Reshaping a nanobody against a DUF695 domain-containing protein

The starting design is a 120-residue nanobody that lies across the beta strands of a DUF695 domain-containing protein from Bacteroidota, using all three CDR loops and part of its framework. The complexes here are models, and every binding outcome is predicted from them rather than measured.

The target sequence: MKKEITPPIVENIAVAIVPEQNEENEKVWNVYLLNLRETDIEGVIISSKGYGFINNEQRNTSVLRHFIQTLPAKSYSKIEPIIEEVFALNNEYWVSFFYNNTLYDKKYVFLAESICESFFTDIPLIKKRGVLII

The starting nanobody: EVQLVESGGGLVQAGGSLRLSCAASGFTEEIERGTWYRQAPGKEREWVAAIFDIGITYYADSVKGRFTISRDNSKNTVYLQMNSLKPEDTAVYYCNVRVMSSEEDGGGYWGQGTQVTVSS

A model of the two together, with the target as the first chain:
Amino acid sequence: MKKEITPPIVENIAVAIVPEQNEENEKVWNVYLLNLRETDIEGVIISSKGYGFINNEQRNTSVLRHFIQTLPAKSYSKIEPIIEEVFALNNEYWVSFFYNNTLYDKKYVFLAESICESFFTDIPLIKKRGVLII
Amino acid sequence: EVQLVESGGGLVQAGGSLRLSCAASGFTEEIERGTWYRQAPGKEREWVAAIFDIGITYYADSVKGRFTISRDNSKNTVYLQMNSLKPEDTAVYYCNVRVMSSEEDGGGYWGQGTQVTVSS
């Protein structure tokens, strides 16, 4: 299609991947959605997919979807666990939400091999370190 | 090649109804999100309705209760049933479709638009 339509810009919405321990003291990794805005967002839909190559073989994960009716201003939600086997892939998160009668969306891509301690930073709102995309 | 074909626009009297269709082809995956936007002359494009593959629908306040978005996965088609039309609904209506393999524009693929004109 030739006609260009400028989508609304997503600001102050972040996705983070954080190492944690479960109840059995095992290391697990969890994906979080952070609302860093001063306003609530509604009808939040997150779709996740992994893709890329492992050992020269193309790999694609299943697509997972999550729904959050309301994510309050300055809050976060745990979306899903993620396993280390897929860190060799690109891990894509499409986040959609509604605010003020407007649909927003943004794609967040953790590139292959980017989920590692050398890229850790302090995660806003969460008192933990991990990989963050704003 | 992905193609979107919009149809169902036209001229209708106030209080009437129209059903828009947006048929998508060239996909190997299901439609994840179907969306309708509209743009009146000299105005900014505005979002109208959205339907997601998980069955959730959303509507702009100005059309809530009058418009119904739906889809038929067997035909890869998104519909907009517009009832109780008002002159203020006069606009070019655009379909936007996202699939899981969308890469480029972040918002999916756009149709060419179909004109809806509501006379009083």
């Amino acid at each position: 299609m030739k006609k260009e339509i400028t989508p609304p810009i997503v600001e102050n919405i972040a996705v983070a991947i954080v190492p944690e321990q479960n109840e059995e003291n095992e290391k697990v990794w969890n994906v979080y959605l952070l609302n860093l805005r001063e306003t609530d967002i509604e009808g939040v839909i997150i779709s996740s997919k992994g893709y890329g190559f492992i050992n020269n073989e193309q790999r694609n994960t299943s697509v997972l979807r999550h729904f959050i009716q309301t994510l309050p201003a300055k809050s976060y939600s745990k979306i899903e666990p993620i396993i280390e086997e897929v860190f060799a892939l690109n891990n894509e998160y499409w986040v959609s939400f509604f605010y003020n009668n407007t649909l927003y969306d943004k794609k967040y891509v953790f590139l292959a091999e980017s989920i590692c301690e050398s890229f850790f930073t302090d995660i806003p709102l969460i008192k933990k370190r991990g990989v963050l995309i704003i | 090649e992905v193609q979107l074909v919009e149809s169902g626009g036209g001229l209708v009297q106030a209080g009437g109804s129209l059903r828009l269709s947006c048929a998508a082809s060239g996909f190997t995956e299901e439609i994840e999100r179907g969306t309708w936007y509209r743009q009146a002359p000299g105005k900014e494009r505005e979002w109208v309705a959205a339907i997601f593959d998980i069955g959730i629908t959303y509507y702009a306040d100005s059309v809530k209760g009058r418009f119904t978005i739906s889809r038929d996965n067997s035909k890869n088609t998104v519909y907009l049933q517009m009832n109780s039309l008002k002159p203020e609904d006069t606009a070019v209506y655009y379909c936007n479709v996202r699939v899981m393999s969308s890469e480029e524009d972040g918002g999916g693929y756009w149709g060419q638009g179909t004109q809806v004109t509501v006379s009083s």

Numbering runs sequentially along each chain, with no antibody scheme. The binder's CDR2 covers a hydrophobic patch formed by target Ile45, Phe67 and Phe98, while its Asp53 pairs with target Arg65. Binder Arg33 in CDR1 and Arg98 in CDR3 both pair with target Asp105, and the framework meets target Ile5, Phe98, Asn101 and Leu103. Each round edits the best design so far, called the parent sequence.

Round one combines p.Ile54Ser and p.Tyr59Lys in CDR2. Ile54 rests against target Ile45 and Arg65, while Tyr59 grazes target Asn101. Is it true that the variant binds less tightly than the parent sequence? True, far less tightly by prediction. No reliable binding position emerges. Serine probably cannot replace isoleucine's nonpolar bulk, though the lysine may contribute.

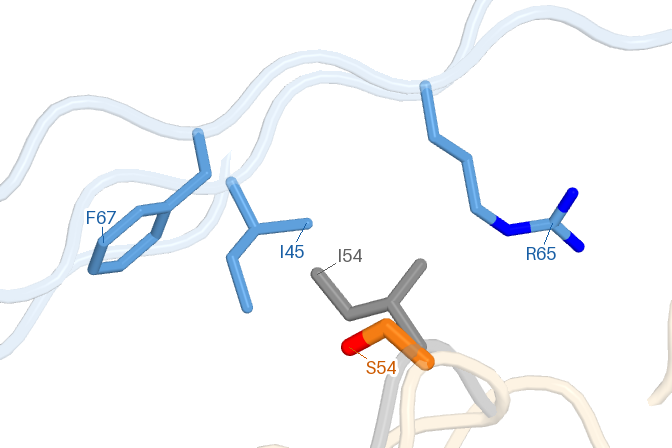
The p.Ile54Ser edit laid onto the parent's pose, with the old side chain gray, the new one orange, and target Ile45, Arg65 and Phe67 blue. Throughout, dashed lines are the polar contacts of just the one model drawn; the text follows the consensus of the predictions, so the two can differ.

Next come p.Tyr58Leu and p.Tyr59Gln. In CDR2, Tyr58 lies against target Gly43 and Phe98, next to the lightly engaged Tyr59. Is the predicted effect on affinity positive, negative or null? Negative. The binder's placement becomes uncertain, perhaps because leucine covers this surface less well than a flat ring.

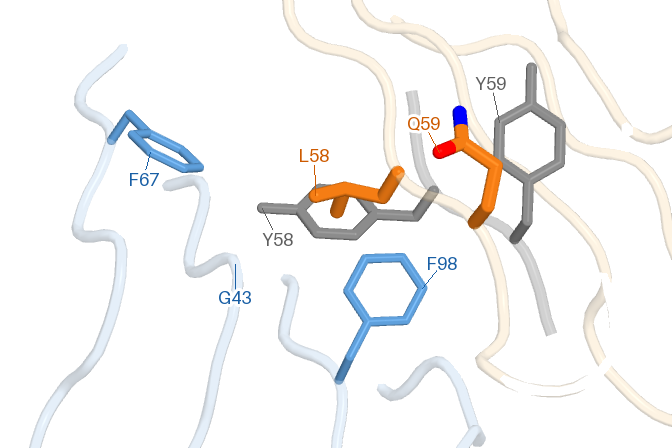
The p.Tyr58Leu and p.Tyr59Gln edits with target Gly43, Phe67 and Phe98.

Round three makes p.Thr35Ser in CDR1, with p.Arg98Ser and p.Gly106Arg in CDR3. Thr35 and Gly106 just brush target Leu103 and Trp94, respectively. Arg98 leans on target Trp94, hydrogen-bonds to target Ser96 and pairs with target Asp105. Would these edits cost binding? Yes, the predicted loss is large. The complex is too uncertain to read, but removing the well-connected arginine is a likely cause.

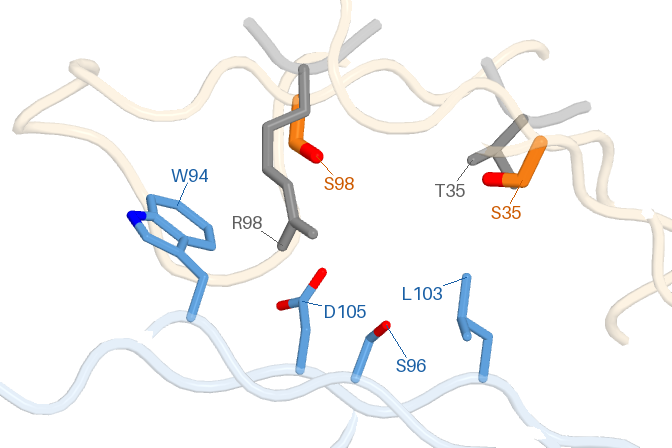
The p.Arg98Ser and p.Thr35Ser edits with target Trp94, Ser96, Leu103 and Asp105.

The edits p.Gly106Pro and p.Gly107Arg replace two CDR3 glycines that skim target Trp94. Where does this variant land relative to the parent sequence? On par in predicted binding, so it is not kept. Pro106 now sits against target Trp94 and Arg107 against target Asp105. Elsewhere, some contacts form and others lapse, including binder Trp47 with target Leu103, so gains and losses may cancel.

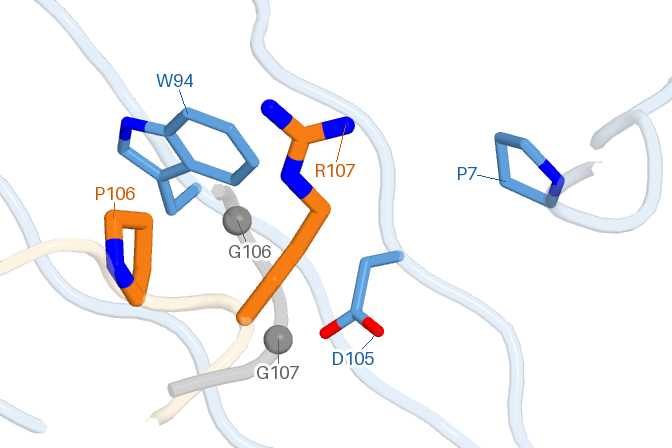
The p.Gly106Pro and p.Gly107Arg edits near target Pro7, Trp94 and Asp105, with the old binder laid onto the new pose.

Round five joins p.Ile56Leu, p.Arg98Ser and p.Glu103Gln. Ile56 in CDR2 contacts target Phe67, Arg98 holds target Trp94, Ser96 and Asp105, and Glu103 in CDR3 has no regular partner. What happens to binding? It is predicted to fall steeply, and no dependable pose appears. The other two edits are chemically mild, which casts suspicion on the serine.

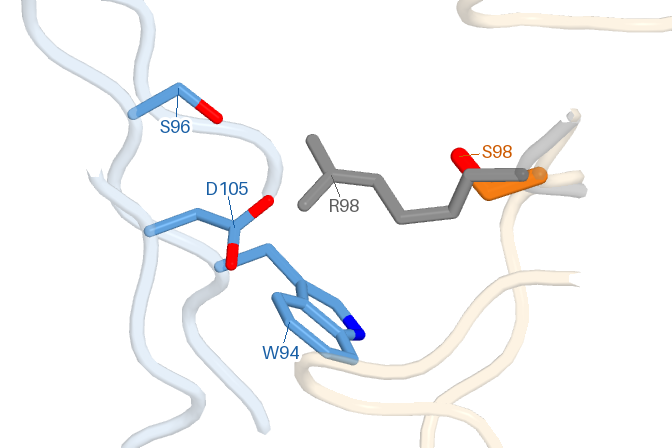
The p.Arg98Ser edit laid onto the parent's pose, with target Trp94, Ser96 and Asp105.

In CDR2, p.Ala50Asn and p.Phe52Asn change two residues that touch target Phe98, with Phe52 also reaching target Ile45 and Ser96. Does this variant bind less tightly than the parent sequence? Yes, it is expected to bind much less tightly. The model cannot place it convincingly. Polar amides are costly to bury and probably suit this greasy patch poorly.

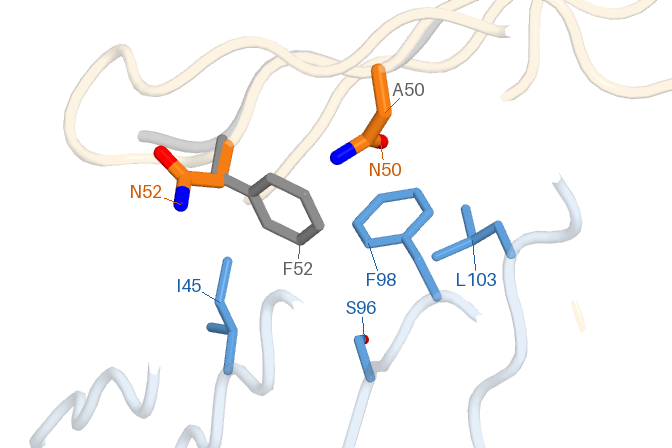
The p.Phe52Asn and p.Ala50Asn edits laid onto the parent's pose, with target Ile45, Ser96, Phe98 and Leu103.

Round seven pairs p.Ile56Trp with p.Arg98Ser, again changing the binder's contacts with target Phe67 and with target Trp94, Ser96 and Asp105. Is the computed effect on affinity positive, negative or null? Strongly negative, with no trustworthy pose. Tryptophan may crowd its site, but all three variants carrying p.Arg98Ser fare badly, which implicates that edit without isolating it.

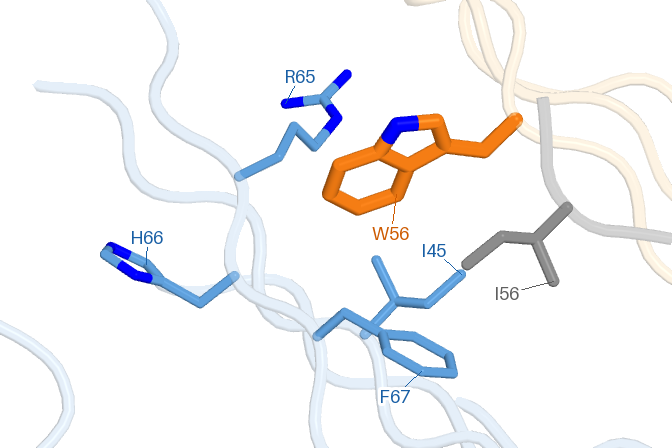
The p.Ile56Trp edit with target Ile45, Arg65, His66 and Phe67.

Still working from the starting design, round eight makes p.Tyr59Phe and p.Ser102Tyr. Tyr59 grazes target Asn101, and Ser102 in CDR3 makes no lasting contact. Would the pair cost binding? No, predicted binding improves, and both edits enter the parent sequence. Tyr102 nestles against target Lys49, Tyr51 and Asn60 and hydrogen-bonds to the backbone of target Thr61. Phe59 has no consistent partner, so this new foothold is the likelier explanation, apparently outweighing a lost hydrogen bond from binder Glu32 to target Ser47.

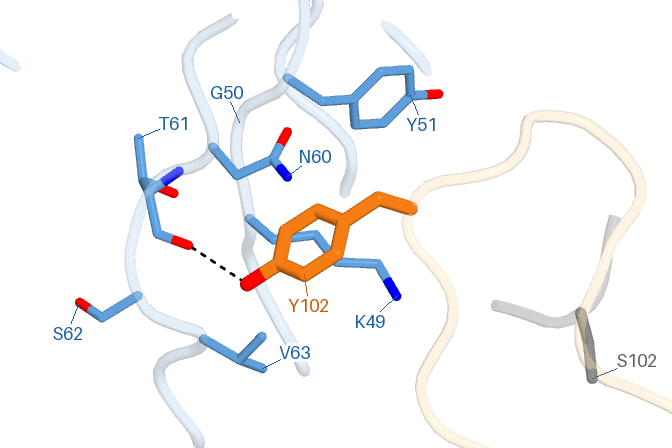
The p.Ser102Tyr edit near target Lys49, Tyr51, Asn60 and Thr61, with the old binder laid onto the new pose.

Next are p.Glu30Ile in CDR1 and p.Gly108Phe in CDR3, where neither old residue steadily touches the target. Where does the variant land relative to the parent sequence? Above it in predicted binding, and both edits carry forward. Ile30 stays unengaged, while Phe108 settles against target Trp94. Contact between aromatic rings plausibly explains the gain, which comes even as binder Arg98 loses its salt bridge to target Asp105.

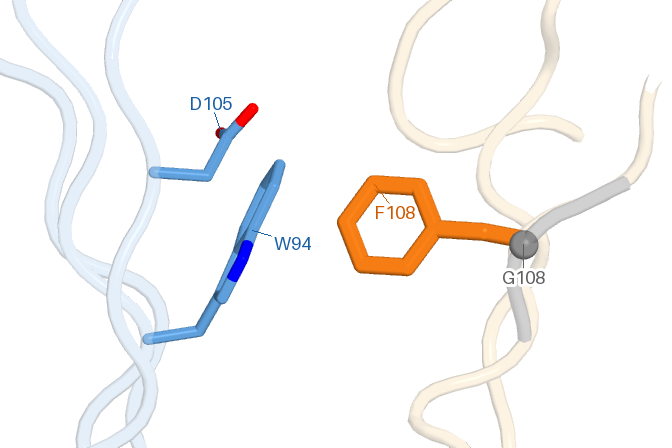
The p.Gly108Phe edit with target Trp94 and Asp105.

Round ten makes p.Arg98Lys and p.Gly107Tyr. By now Arg98 rests on target Trp94 and pairs with target Glu92, close to the like charge of target Lys49, while Gly107 has no stable contact. What happens to binding? It is predicted to rise, and both edits stay. Lys98 keeps the contact with target Trp94. Tyr107 lies against target Glu92 and Trp94 and hydrogen-bonds to target Lys49 and Glu92. Its ring and hydroxyl seem suited to this mixed surface, though lysine may also help.

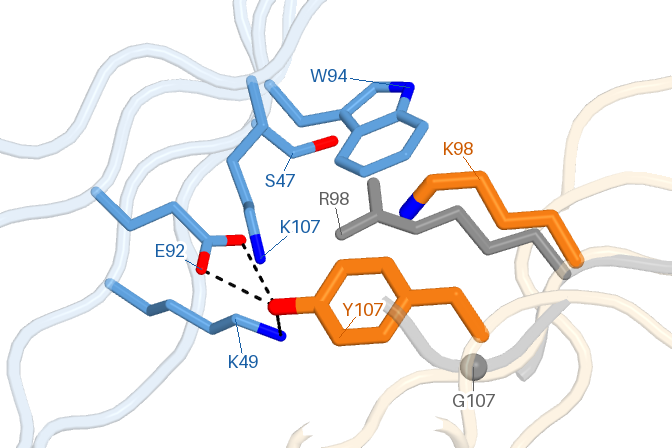
The p.Gly107Tyr and p.Arg98Lys edits with target Lys49, Glu92 and Trp94.

Then come p.Glu32Asp, p.Ile56Pro and p.Tyr58Phe. Glu32 in CDR1 now forms a salt bridge with target Arg65, Ile56 touches target Phe67, and Tyr58 meets target Gly43 and Phe98. Is it true that this variant binds less tightly? True, according to the prediction. Asp32 keeps the bridge and Phe58 adds target Phe67, but Pro56 loses that residue and only skims target Ile45. Binder Tyr107 also loses its hydrogen bonds. Proline is a plausible culprit, though the shorter acid could share the blame.

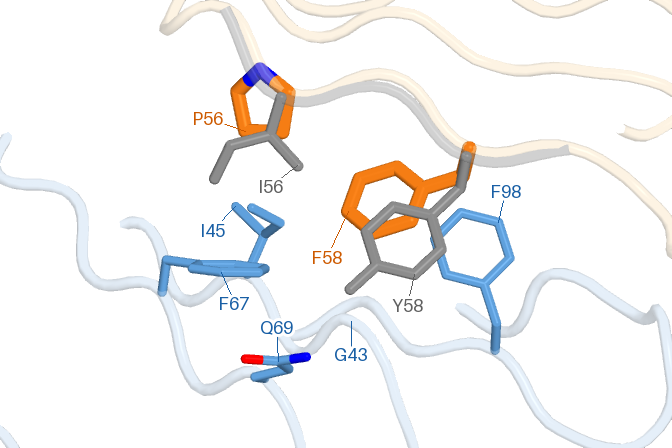
The p.Tyr58Phe and p.Ile56Pro edits with target Gly43, Ile45, Phe67 and Phe98.

Round twelve combines p.Glu32Pro, p.Lys98Arg and p.Phe108Leu. Glu32 pairs with target Arg65, while Lys98 and Phe108 both lean on target Trp94. Is the modelled effect on affinity positive, negative or null? Sharply negative, leaving the pose unresolved. Arginine served in earlier parents, so the likelier causes are proline, which removes a charge and constrains the backbone, and the loss of the aromatic ring.

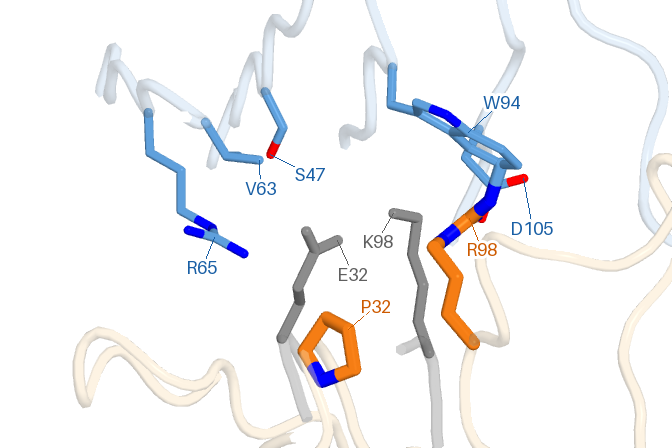
The p.Lys98Arg and p.Glu32Pro edits with target Arg65, Trp94 and Asp105.

Back in CDR2, p.Phe52Met and p.Asp53Glu alter the ring against target Ile45 and Phe98 and the acid paired with target Arg65. Would they cost binding? Yes, a great deal by prediction, and no credible arrangement emerges. Both edits preserve broad chemistry, which suggests that shape and reach matter at one or both positions.

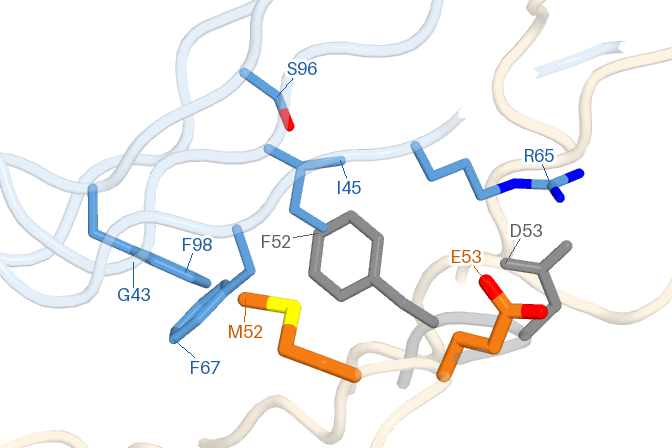
The p.Phe52Met and p.Asp53Glu edits with target Ile45, Arg65 and Phe98.

Round fourteen makes p.Tyr58Phe, p.Met100Leu and p.Glu103Gly. Tyr58 contacts target Gly43 and Phe98, Met100 in CDR3 touches target Val63, and Glu103 has no steady partner. Where does this variant land against the parent sequence? Above it in computed binding, so all three edits are kept. Phe58 adds target Ile45 and Phe67, Leu100 retains target Val63, and Gly103 makes only glancing contacts, while binder Tyr107 loses its hydrogen bond to target Lys49. Dropping the hydroxyl may seat Phe58 better in the hydrophobic patch, although the same edit did not ensure a gain in round eleven.

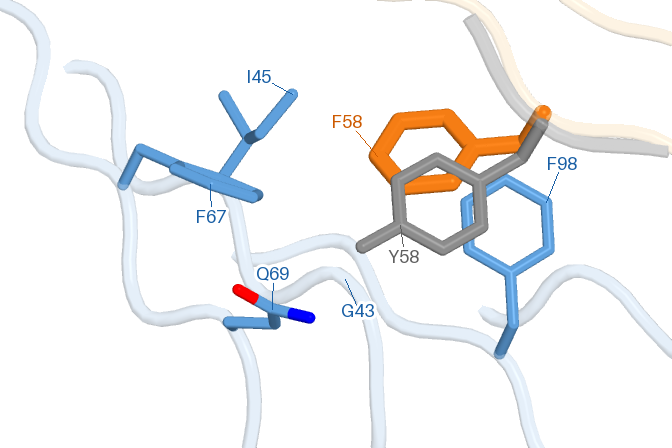
The p.Tyr58Phe edit with target Gly43, Ile45, Phe67 and Phe98.

The same positions change again with p.Phe58Tyr, p.Leu100Gly and p.Gly103Asn. Phe58 spans the hydrophobic patch, Leu100 meets target Val63, and Gly103 brushes target Tyr51, Glu92 and Lys107. What happens to binding? It is expected to go down. Tyr58 gives up target Ile45 and Phe67, Gly100 loses target Val63, and Asn103 finds no lasting partner. Reduced nonpolar contact at two sites is the probable reason.

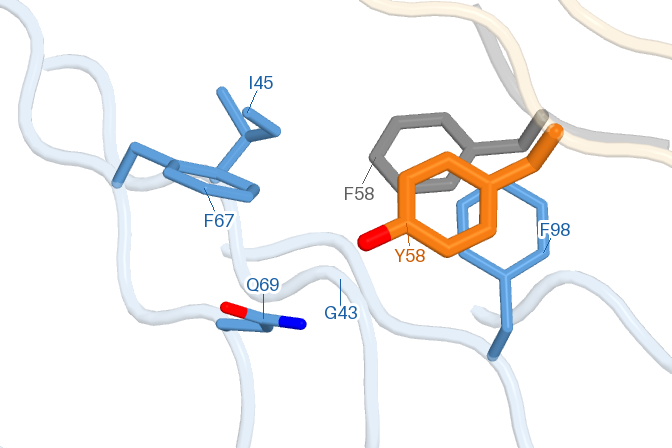
The p.Phe58Tyr edit with target Gly43, Ile45, Phe67 and Phe98.

Round sixteen pairs p.Glu32Asp with p.Phe52Trp. Glu32 bridges to target Arg65, and Phe52 rests on target Ile45 and Phe98. Does the variant bind less tightly than the parent sequence? Yes, its predicted binding is weaker. Both new residues keep the old partners, so the contacts do not explain the decline.

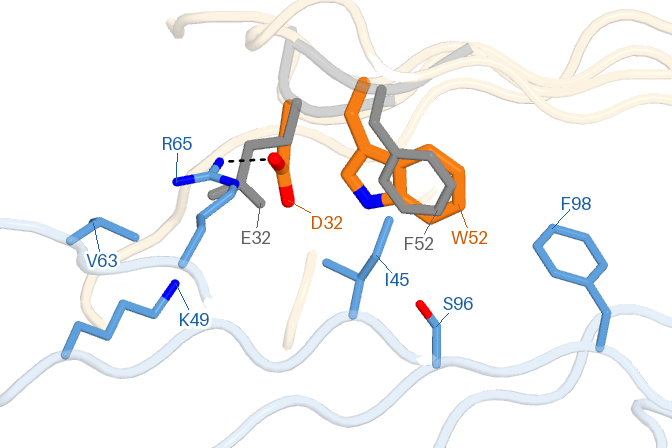
The p.Phe52Trp and p.Glu32Asp edits with target Ile45, Arg65 and Phe98.

The best design overall comes from round fourteen, with a confidently modelled interface and far better predicted binding than the start. It carries p.Glu30Ile, p.Tyr58Phe, p.Tyr59Phe, p.Arg98Lys, p.Met100Leu, p.Ser102Tyr, p.Glu103Gly, p.Gly107Tyr and p.Gly108Phe.

Its sequence: EVQLVESGGGLVQAGGSLRLSCAASGFTEIIERGTWYRQAPGKEREWVAAIFDIGITFFADSVKGRFTISRDNSKNTVYLQMNSLKPEDTAVYYCNVKVLSYGEDGYFYWGQGTQVTVSS

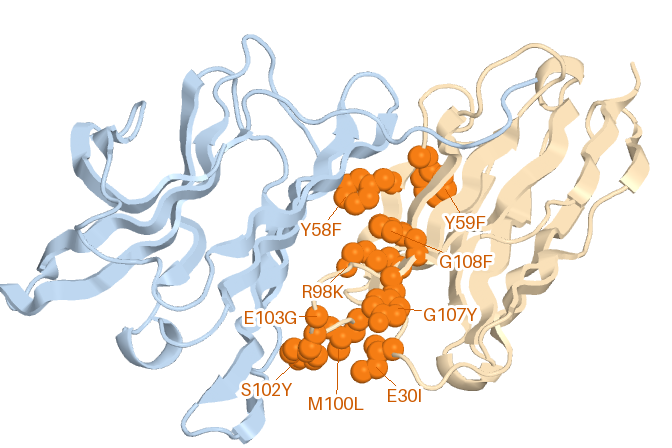
The whole final complex, with the target pale blue, the binder pale orange and the side chains that differ from the start as orange spheres.

What does this target want from a binder? The predictions favor close nonpolar cover over target Ile45, Phe67 and Phe98, supplied by binder Phe52, Ile56 and Phe58. Around target Arg65, they favor the acids Glu32 and Asp53 with Ile54 alongside. Binder Arg33 pairs with target Asp105, and framework Arg45, Trp47, Asp61 and Trp110 extend the interface, though no round tests these five.

In CDR3, the predictions favor added aromatic rings: Tyr102 against target Lys49, Tyr51 and Asn60, and Phe108 against target Trp94. Binder Tyr107 also arrives with a gain, although it is not among the final model's steady contacts. A long, basic side chain suits binder position 98, and a hydrophobic one at position 100 covers target Val63.

Because the edits come in groups, the cautions are inferences too. The predictions weigh against serine at binder position 98, polar replacements for the hydrophobic contacts of CDR2, proline at 32 or 56, and glycine at 100. Even conservative swaps at binder positions 32, 52 and 53 appear only in variants with weaker predicted binding, so side-chain shape deserves as much care there as chemical class.